The target is a bacterial YybH family protein, possibly a single domain of it: MPANEPEQLHRLFEQAFNAGDLEALMELYEPDAALIPQPGVTVEGSDGIREALRWFLDRRGQISLDTTLSLRVGDLAYLSNRWTLTGGTMPDGSPAALGATTAEVARRQDDGSWLYVIDNAWGDQATA

The starting antibody Fv, with its heavy and light chains each numbered sequentially: VH: QVQLQESGPGLVAPSQSLSITCTVSGFSLSDYILNWVRQPPGKGLEWLGMINYAGNTDYNSALKSRLSISKDNSKSQVFLKMNSLHTDDTARYYCARTRVASIDYWGQGTTLTVSS VL: DIVLTQSPASLSASVGETVTITCRASGNIKYSLAWYQQKQGKSPQLLVYSADSLLDGVPSRFSGSGSGTQYSLKINSLQPEDFGSYYCQHNYNRKFTFGGGTKLEIK

Predicted starting complex, target first:
Amino acid sequence: MPANEPEQLHRLFEQAFNAGDLEALMELYEPDAALIPQPGVTVEGSDGIREALRWFLDRRGQISLDTTLSLRVGDLAYLSNRWTLTGGTMPDGSPAALGATTAEVARRQDDGSWLYVIDNAWGDQATA
Amino acid sequence: QVQLQESGPGLVAPSQSLSITCTVSGFSLSDYILNWVRQPPGKGLEWLGMINYAGNTDYNSALKSRLSISKDNSKSQVFLKMNSLHTDDTARYYCARTRVASIDYWGQGTTLTVSS
Amino acid sequence: DIVLTQSPASLSASVGETVTITCRASGNIKYSLAWYQQKQGKSPQLLVYSADSLLDGVPSRFSGSGSGTQYSLKINSLQPEDFGSYYCQHNYNRKFTFGGGTKLEIK
Repeated sequence: MPANEPEQLHRLFEQAFNAGDLEALMELYEPDAALIPQPGVTVEGSDGIREALRWFLDRRGQISLDTTLSLRVGDLAYLSNRWTLTGGTMPDGSPAALGATTAEVARRQDDGSWLYVIDNAWGDQATA
Repeated sequence: QVQLQESGPGLVAPSQSLSITCTVSGFSLSDYILNWVRQPPGKGLEWLGMINYAGNTDYNSALKSRLSISKDNSKSQVFLKMNSLHTDDTARYYCARTRVASIDYWGQGTTLTVSS
Repeated sequence: DIVLTQSPASLSASVGETVTITCRASGNIKYSLAWYQQKQGKSPQLLVYSADSLLDGVPSRFSGSGSGTQYSLKINSLQPEDFGSYYCQHNYNRKFTFGGGTKLEIK
């Protein structure tokens, strides 16, 4: 179920996340993509991304992604969304209330679909 | 070649329990959500519940007290148990795989008749 | 829980006509809606995911639309093979819910 436009990645991500569907989330990333799941931390490749996404899914919350920027140049797109995660629990049992604005790069594949290459989930929060 | 095959008892008396097995191939249960859905004769689809990649379950709220879903990843099997059967539970029972918030593969289903 | 109200429950149409089936959610499901076709005696088959995205191999005469709480499946230029039942479904809150179904009969 591919993204046919770059900004569809945000809709598909939100849907897969709220369904608890880890494999669907993984399909939105290139095998060698990078994800920044928290300020100052980069994970690379499918195994690292899978573990990071699993942590977010284990909060059992609802995520909302609102696209704030979609800029396509050829086979590359720069994307940004404002996301919020609510209704779940942090590992210490407290209510989960997380959110940021992303900075993302997507690339068009040979079949015309789009995948994440870089997903900085904390794009409006400078690393320390 | 994704395949799902349901196997169940066919005929069960009221007040008894149902146990149905879904055997899957072409994908790993550790990576996907599996659903149980039923359809009474001539009626619509009713979602029963699901089990996710980590073994966590969610159930139809109206039926939760009677349902149990489990799986065995090494055997590629998902199990549905339903207690305290009524004649209203007569239906075709499907197992089905979720992908991107949608069910992309369905089994052929197995018919359960609950009759006294 | 978010419930889906699907309408009409049944309809008849002639080959070549255009029909629209609607699905209303009791709360905002943000495009998390799928449409299924079920032919007599067969398992359901996915037609549309993410409200408006056609699954590969589904004829282009099918289209999904909508947002928020209101969604539609449109079938242009009905063909004899389009006879059957249609269901909407959401899973926005990790619980999958189906609409009541629409039976489409071809005159």

All structures here are computed, and every change in binding reflects how a model rates the predicted interface, not a measurement.

The first mutant changes Y to I at light position 31, and it is predicted to be harmful. In the starting design this CDR-L1 tyrosine lies against target R11, while its backbone hydrogen bonds to target Q15. With isoleucine the model cannot place the antibody with confidence, so there are no new contacts to read. A flat ring is a good partner for an arginine side chain, and a shorter, branched residue probably cannot supply the same surface.

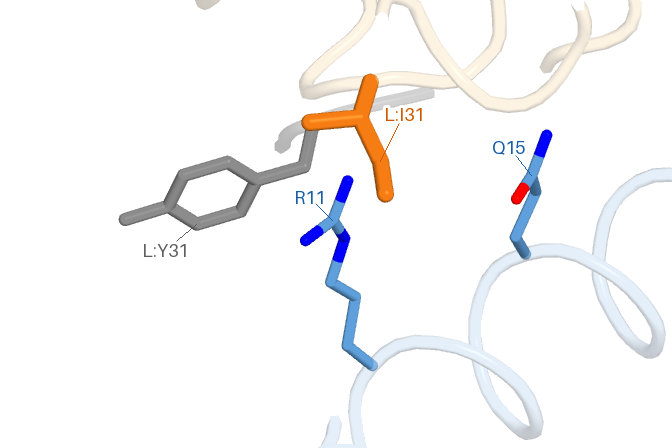
Light Y to I at position 31 beside target R11 and Q15, with the old side chain in gray, the new one in orange and target residues in blue. Here and below, any dashes link polar atoms that lie close in one sampled model; the text goes by what most predictions agree on, which may be fewer bonds.

Changing S to Y at light position 50 gives a predicted loss. The serine, in CDR-L2, hydrogen bonds to target Q15, and the mutant has no reliable docking. Tyrosine keeps a hydroxyl but carries it much farther from the backbone, which suggests that the site needs a polar group on a short side chain.

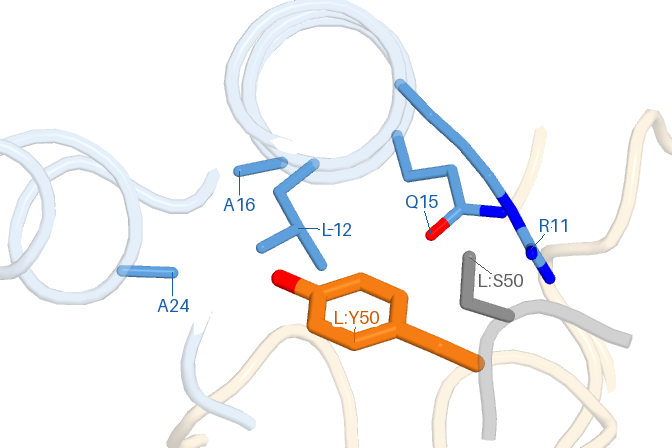
Light S to Y at position 50, with target R11, L12, Q15, A16 and A24.

A to S at heavy position 54 is predicted to be harmless, with no real gain either. Neither side chain at this CDR-H2 position makes a consistent contact with the target, so the added hydroxyl apparently finds nothing to do. The starting design remains the incumbent.

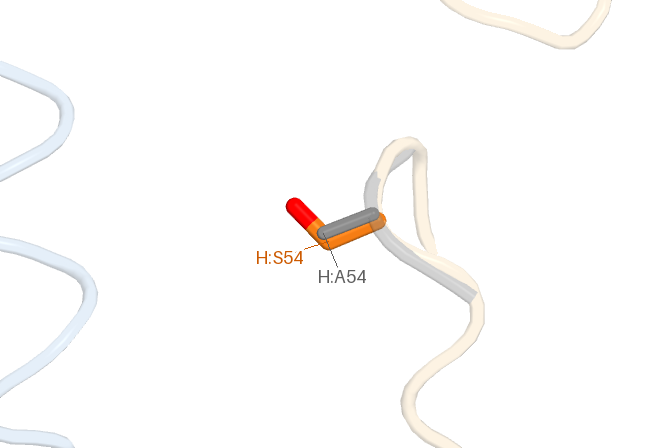
Heavy A to S at position 54, with no target residue near enough to be drawn.

Replacing I with S at heavy position 33 brings a large predicted gain. The CDR-H1 isoleucine rests on target G20 and D21, a loop offering exposed backbone and a carboxylate, neither a natural match for a hydrocarbon. Serine instead hydrogen bonds to the backbone of G20.

Contacts also appear elsewhere: heavy R99 forms a salt bridge with target D21, the backbone of heavy T57 bonds to target R60, and light K30 bonds to the backbone of target L65, though it stops packing against target E14. The smaller residue may let the whole antibody seat better. This mutant becomes the incumbent.

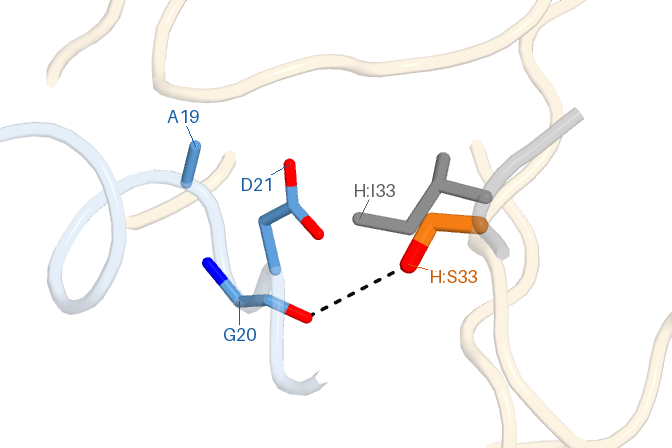
Heavy I to S at position 33, with target A19, G20 and D21.

With S to V at light position 32, the predicted loss is large. This CDR-L1 serine sits against target Q15, and valine leaves the model unsure how the two proteins meet. The extra branch may crowd the glutamine, or the missing hydroxyl may matter; one edit cannot separate the two.

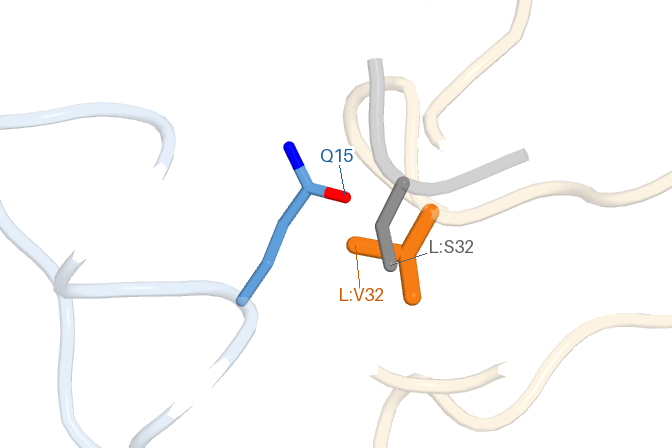
Light S to V at position 32, next to target Q15.

Y to R at light position 49 is predicted to be very harmful. The tyrosine is a framework residue, yet it touches the target directly at M1. No dependable complex emerges with arginine. A flexible, charged side chain is plausibly a poor replacement for a ring that supports a methionine.

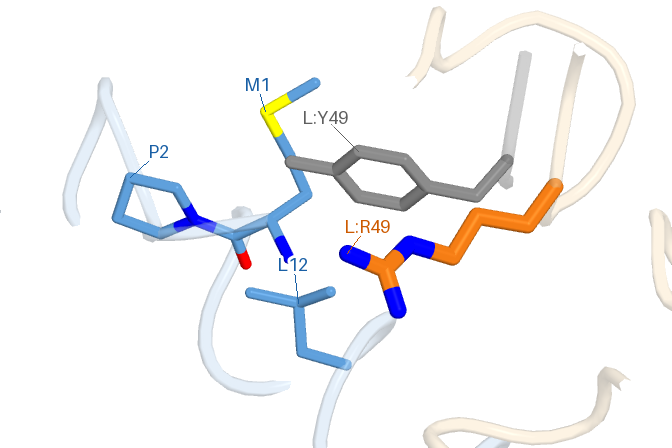
Light Y to R at position 49, with target M1, P2 and L12.

A charge reversal, D to R at heavy position 31, is predicted to be helpful. This CDR-H1 position lies between opposite charges on the target, E23 and R50. In the incumbent the aspartate presses against E23, acid against acid, and no longer shows the salt bridge to R50 that it makes in the starting design. Arginine keeps the contact with E23 but brings its own charge near R50. One repulsion is traded for another, and the outcome suggests that complementing E23 matters more. The edit joins heavy S33 in the new incumbent.

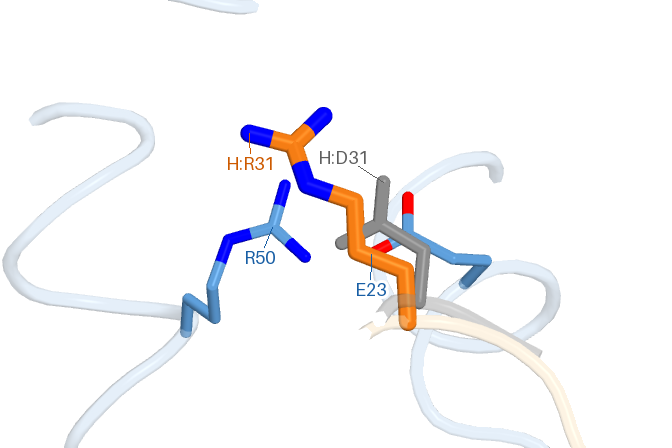
Heavy D to R at position 31, with target E23 and R50.

The edit A to V at heavy position 101 produces a large predicted loss. The CDR-H3 alanine fits against target Q15, and with valine the binding mode becomes uncertain. Only two carbons are added, so the space beside Q15 is probably already full.

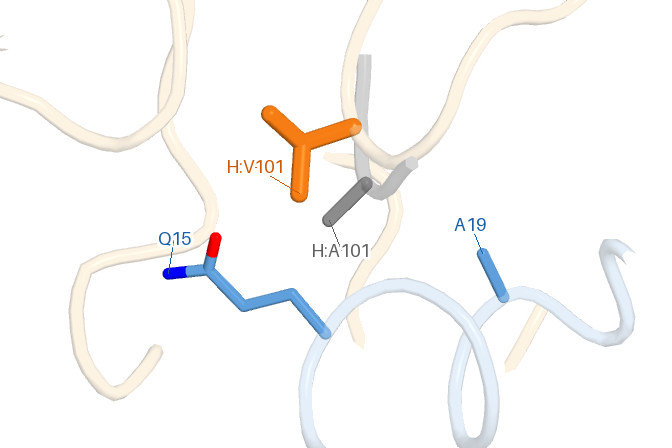
Heavy A to V at position 101, with target Q15 and A19.

The next mutant pairs Y to W at light position 31 with R to Q at light position 94, for a predicted loss. Tryptophan reproduces the tyrosine's contacts with target R11 and Q15. The change in CDR-L3 is more visible. Light R94 lies along target R60, despite their like charges, and hydrogen bonds to the backbones of R60 and target N18, whereas glutamine bonds only to the backbone of target G61.

Heavy T57 and D58 also lose their bonds to R60, and light N91 leaves target A19. Relieving a repulsion seems not to pay for the network around R60, although neither edit is tested alone and the tryptophan could share the cost.

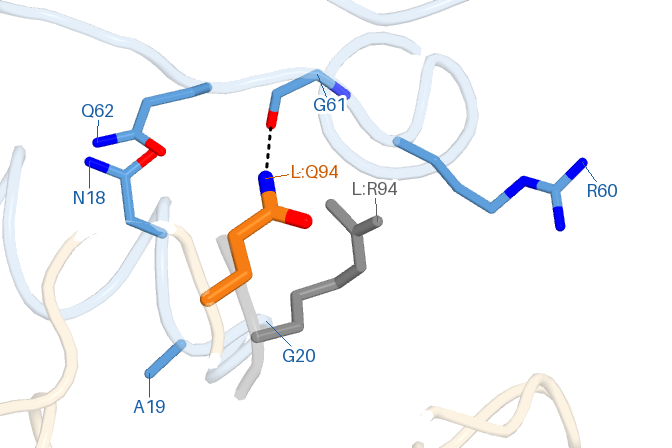
Light R to Q at position 94, with target N18, A19, G20, R60, G61 and Q62.

Returning R to D at heavy position 31, together with T to K at heavy position 98, is predicted to be strongly harmful. The aspartate again crowds the like charge of target E23. In CDR-H3, the threonine only grazes target A19 and D21, while lysine lies against A19 and bonds to its backbone.

Heavy V100 picks up target A24 and light N93 bonds to target Q62, but heavy T57 and D58 let go of target R60, and heavy R99 loses its salt bridge to D21. The earlier comparison at position 31 suggests that the reversion explains part of the loss. The lysine may add to it by displacing its neighbors.

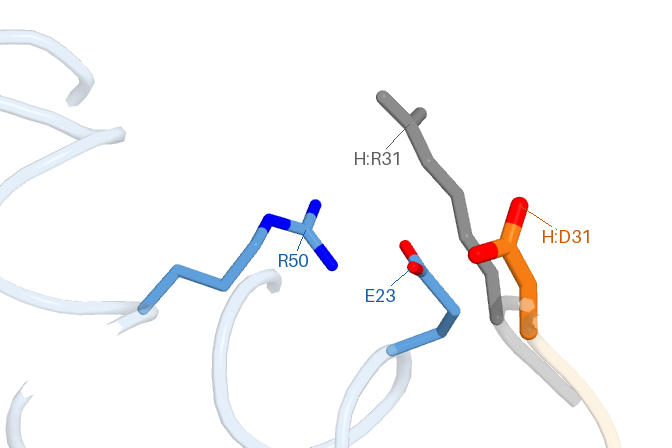
Heavy R to D at position 31, with target E23 and R50.

Y to L at light position 49 is a predicted loss. In this incumbent the tyrosine spans target M1 and L12, whereas leucine reaches only M1. Heavy R99 also loses M1 and its salt bridge to target D21, and heavy V100 loses target A16. Leucine does keep a defined complex, which arginine does not, but hydrophobicity alone seems insufficient without the breadth of the ring.

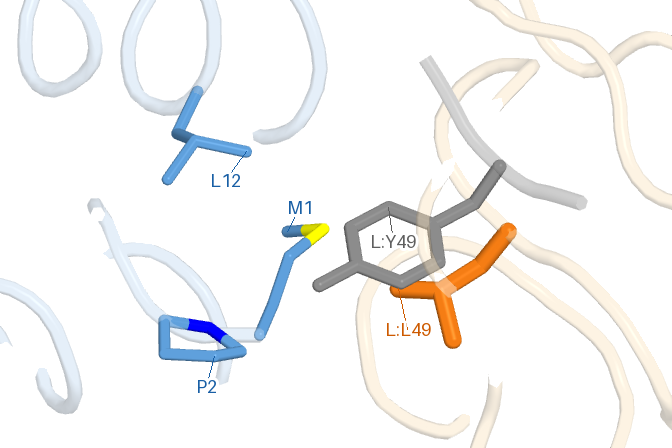
Light Y to L at position 49, with target M1, P2 and L12.

Combining Y to F at heavy position 32 with D to S at light position 52 is predicted to be harmless, and the incumbent stays. Phenylalanine meets target E23 just as tyrosine does, so the hydroxyl looks dispensable. The CDR-L2 serine gives up the aspartate's salt bridge to target R11, and light S50 loses its hydrogen bonds to R11 too. Either those bonds contribute little or the phenylalanine offsets their loss.

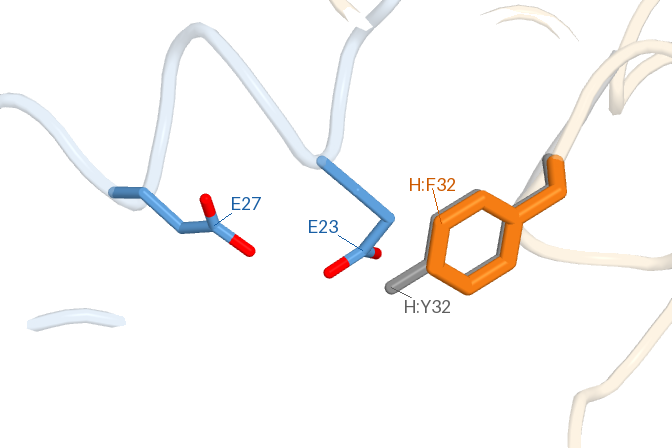
Heavy Y to F at position 32, with target E23 and E27.

A to I at heavy position 101 is predicted to be very harmful. Where alanine nestles against target Q15, isoleucine yields no trustworthy arrangement of the complex. It behaves like valine, strengthening the inference that a larger, branched side chain does not fit here.

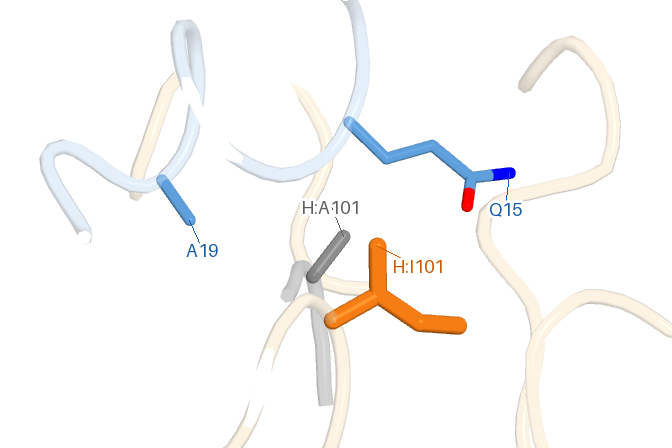
Heavy A to I at position 101, with target Q15 and A19.

For S to V at light position 50, the result is a large predicted loss. The serine now hydrogen bonds to both target R11 and Q15, with a further bond from its backbone to R11. Valine replaces these with nonpolar contacts to target L12 and Q15.

The rest of the interface shifts. Heavy V100 gains L12, while light L46 and S53 reach target M1 and Q8, respectively. Meanwhile heavy Y53, T57 and R99 lose target R54, R60 and M1, in that order. New contacts need not mean a better fit, and taken with the tyrosine result this points to a site suited to a small, polar residue.

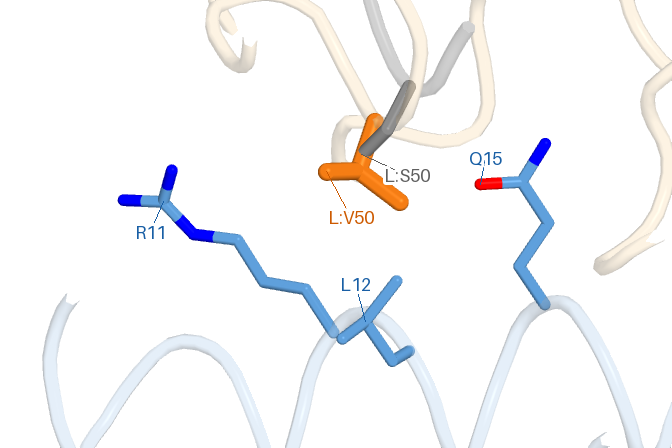
Light S to V at position 50, with target R11, L12 and Q15.

D to G at light position 52 is predicted to be harmful. The salt bridge to target R11 disappears, along with the bonds from light S50 to R11. These same contacts vanish in the harmless mutant with serine here, so they do not by themselves explain the difference. Glycine may loosen CDR-L2, or the phenylalanine accompanying that serine may be compensating.

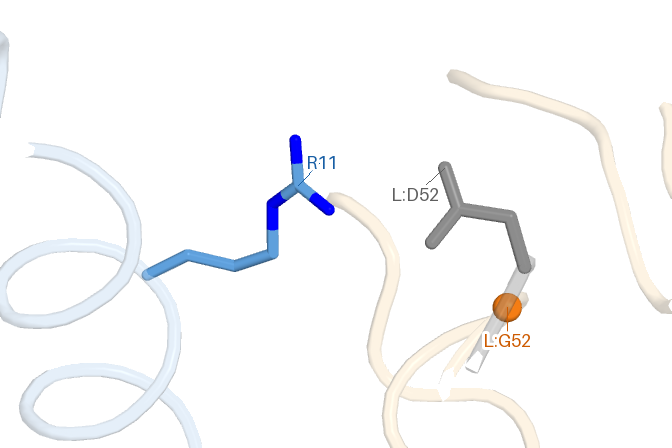
Light D to G at position 52, next to target R11.

R to Y at heavy position 99, made with Y to N at light position 92, gives neither a predicted gain nor a predicted loss. The CDR-H3 arginine forms salt bridges with target D21 and E27 and touches target M1 and A24; tyrosine makes just a hydrogen bond to E27. In CDR-L3, asparagine only brushes target Q62, which the original tyrosine lies against.

Heavy T98 gains D21 and light R94 gains target A19, while heavy T57 loses target R60 and heavy V100 loses target Q15 and A16. The contacts do not make clear why so much can be shed at no apparent cost. The incumbent is kept.

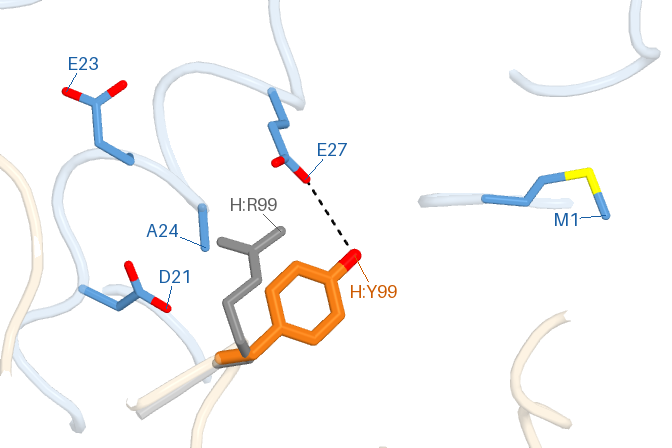
Heavy R to Y at position 99, with target M1, D21, E23, A24 and E27.

Two CDR-H3 edits, V to A at heavy position 100 and S to T at heavy position 102, are together predicted to be helpful. The valine touches target M1, Q15 and A16. Alanine retains only A16, but keeps the backbone hydrogen bond to target D21. The serine has no consistent partner, and threonine only just reaches M1.

Heavy T98 now settles against D21, while heavy R99 loses its salt bridge there and heavy Y53 leaves target L22. Less bulk at position 100 may ease the fit of the loop, but the contacts offer no clear explanation and neither edit can be credited alone. Both are carried into the new incumbent.

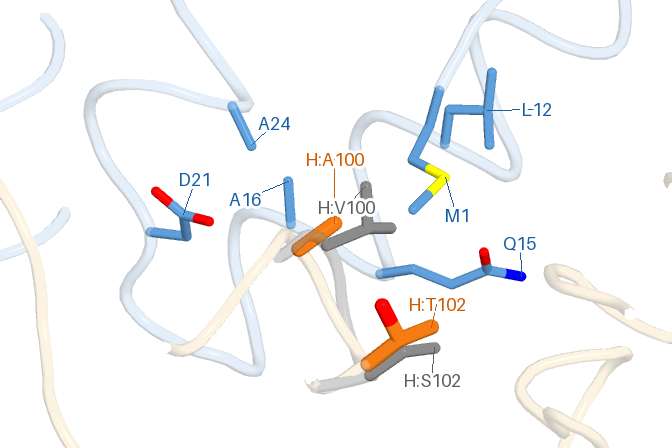
Heavy V to A at position 100 and S to T at position 102, with target M1, L12, Q15, A16, D21 and A24.

That incumbent is the best design overall, with a confidently modelled interface and a large predicted gain over the start. It carries heavy R31, S33, A100 and T102, and its light chain is unchanged: VH: QVQLQESGPGLVAPSQSLSITCTVSGFSLSRYSLNWVRQPPGKGLEWLGMINYAGNTDYNSALKSRLSISKDNSKSQVFLKMNSLHTDDTARYYCARTRAATIDYWGQGTTLTVSS VL: DIVLTQSPASLSASVGETVTITCRASGNIKYSLAWYQQKQGKSPQLLVYSADSLLDGVPSRFSGSGSGTQYSLKINSLQPEDFGSYYCQHNYNRKFTFGGGTKLEIK

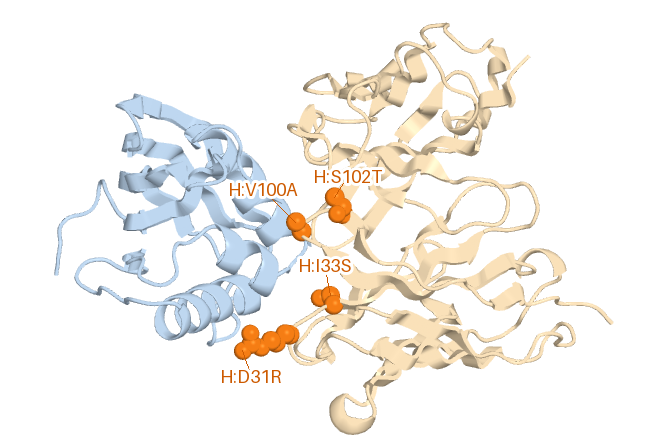
The whole final complex, with the target in pale blue, the antibody in pale orange and the side chains that differ from the start as orange spheres.

Against this target, the predictions favor small side chains around the helix bearing Q15 and the loop that follows it. That means serine at light 32 and 50, alanine at heavy 101, and serine rather than isoleucine at heavy 33, facing the target's G20 and D21. Alanine at heavy 100 is favored in combination with threonine at heavy 102. Aromatic rings are preferred at the light-chain positions meeting target R11 and the M1 and L12 patch, namely 31 and 49.

Among the charges, the predictions favor arginine over aspartate at heavy 31, where it forms a salt bridge with target E23 in the final model. They also lean toward preserving the cluster of light R94, heavy T57 and heavy D58 around target R60. Light K30 pairs with target E14 and D66, though it is never varied. The salt bridges from heavy R99 and light D52 look more negotiable, on the evidence of double mutants. The changes to avoid are larger or branched residues beside target Q15, loss of the ring at light 31 or 49, glycine at light 52, and an acid at heavy 31 against target E23.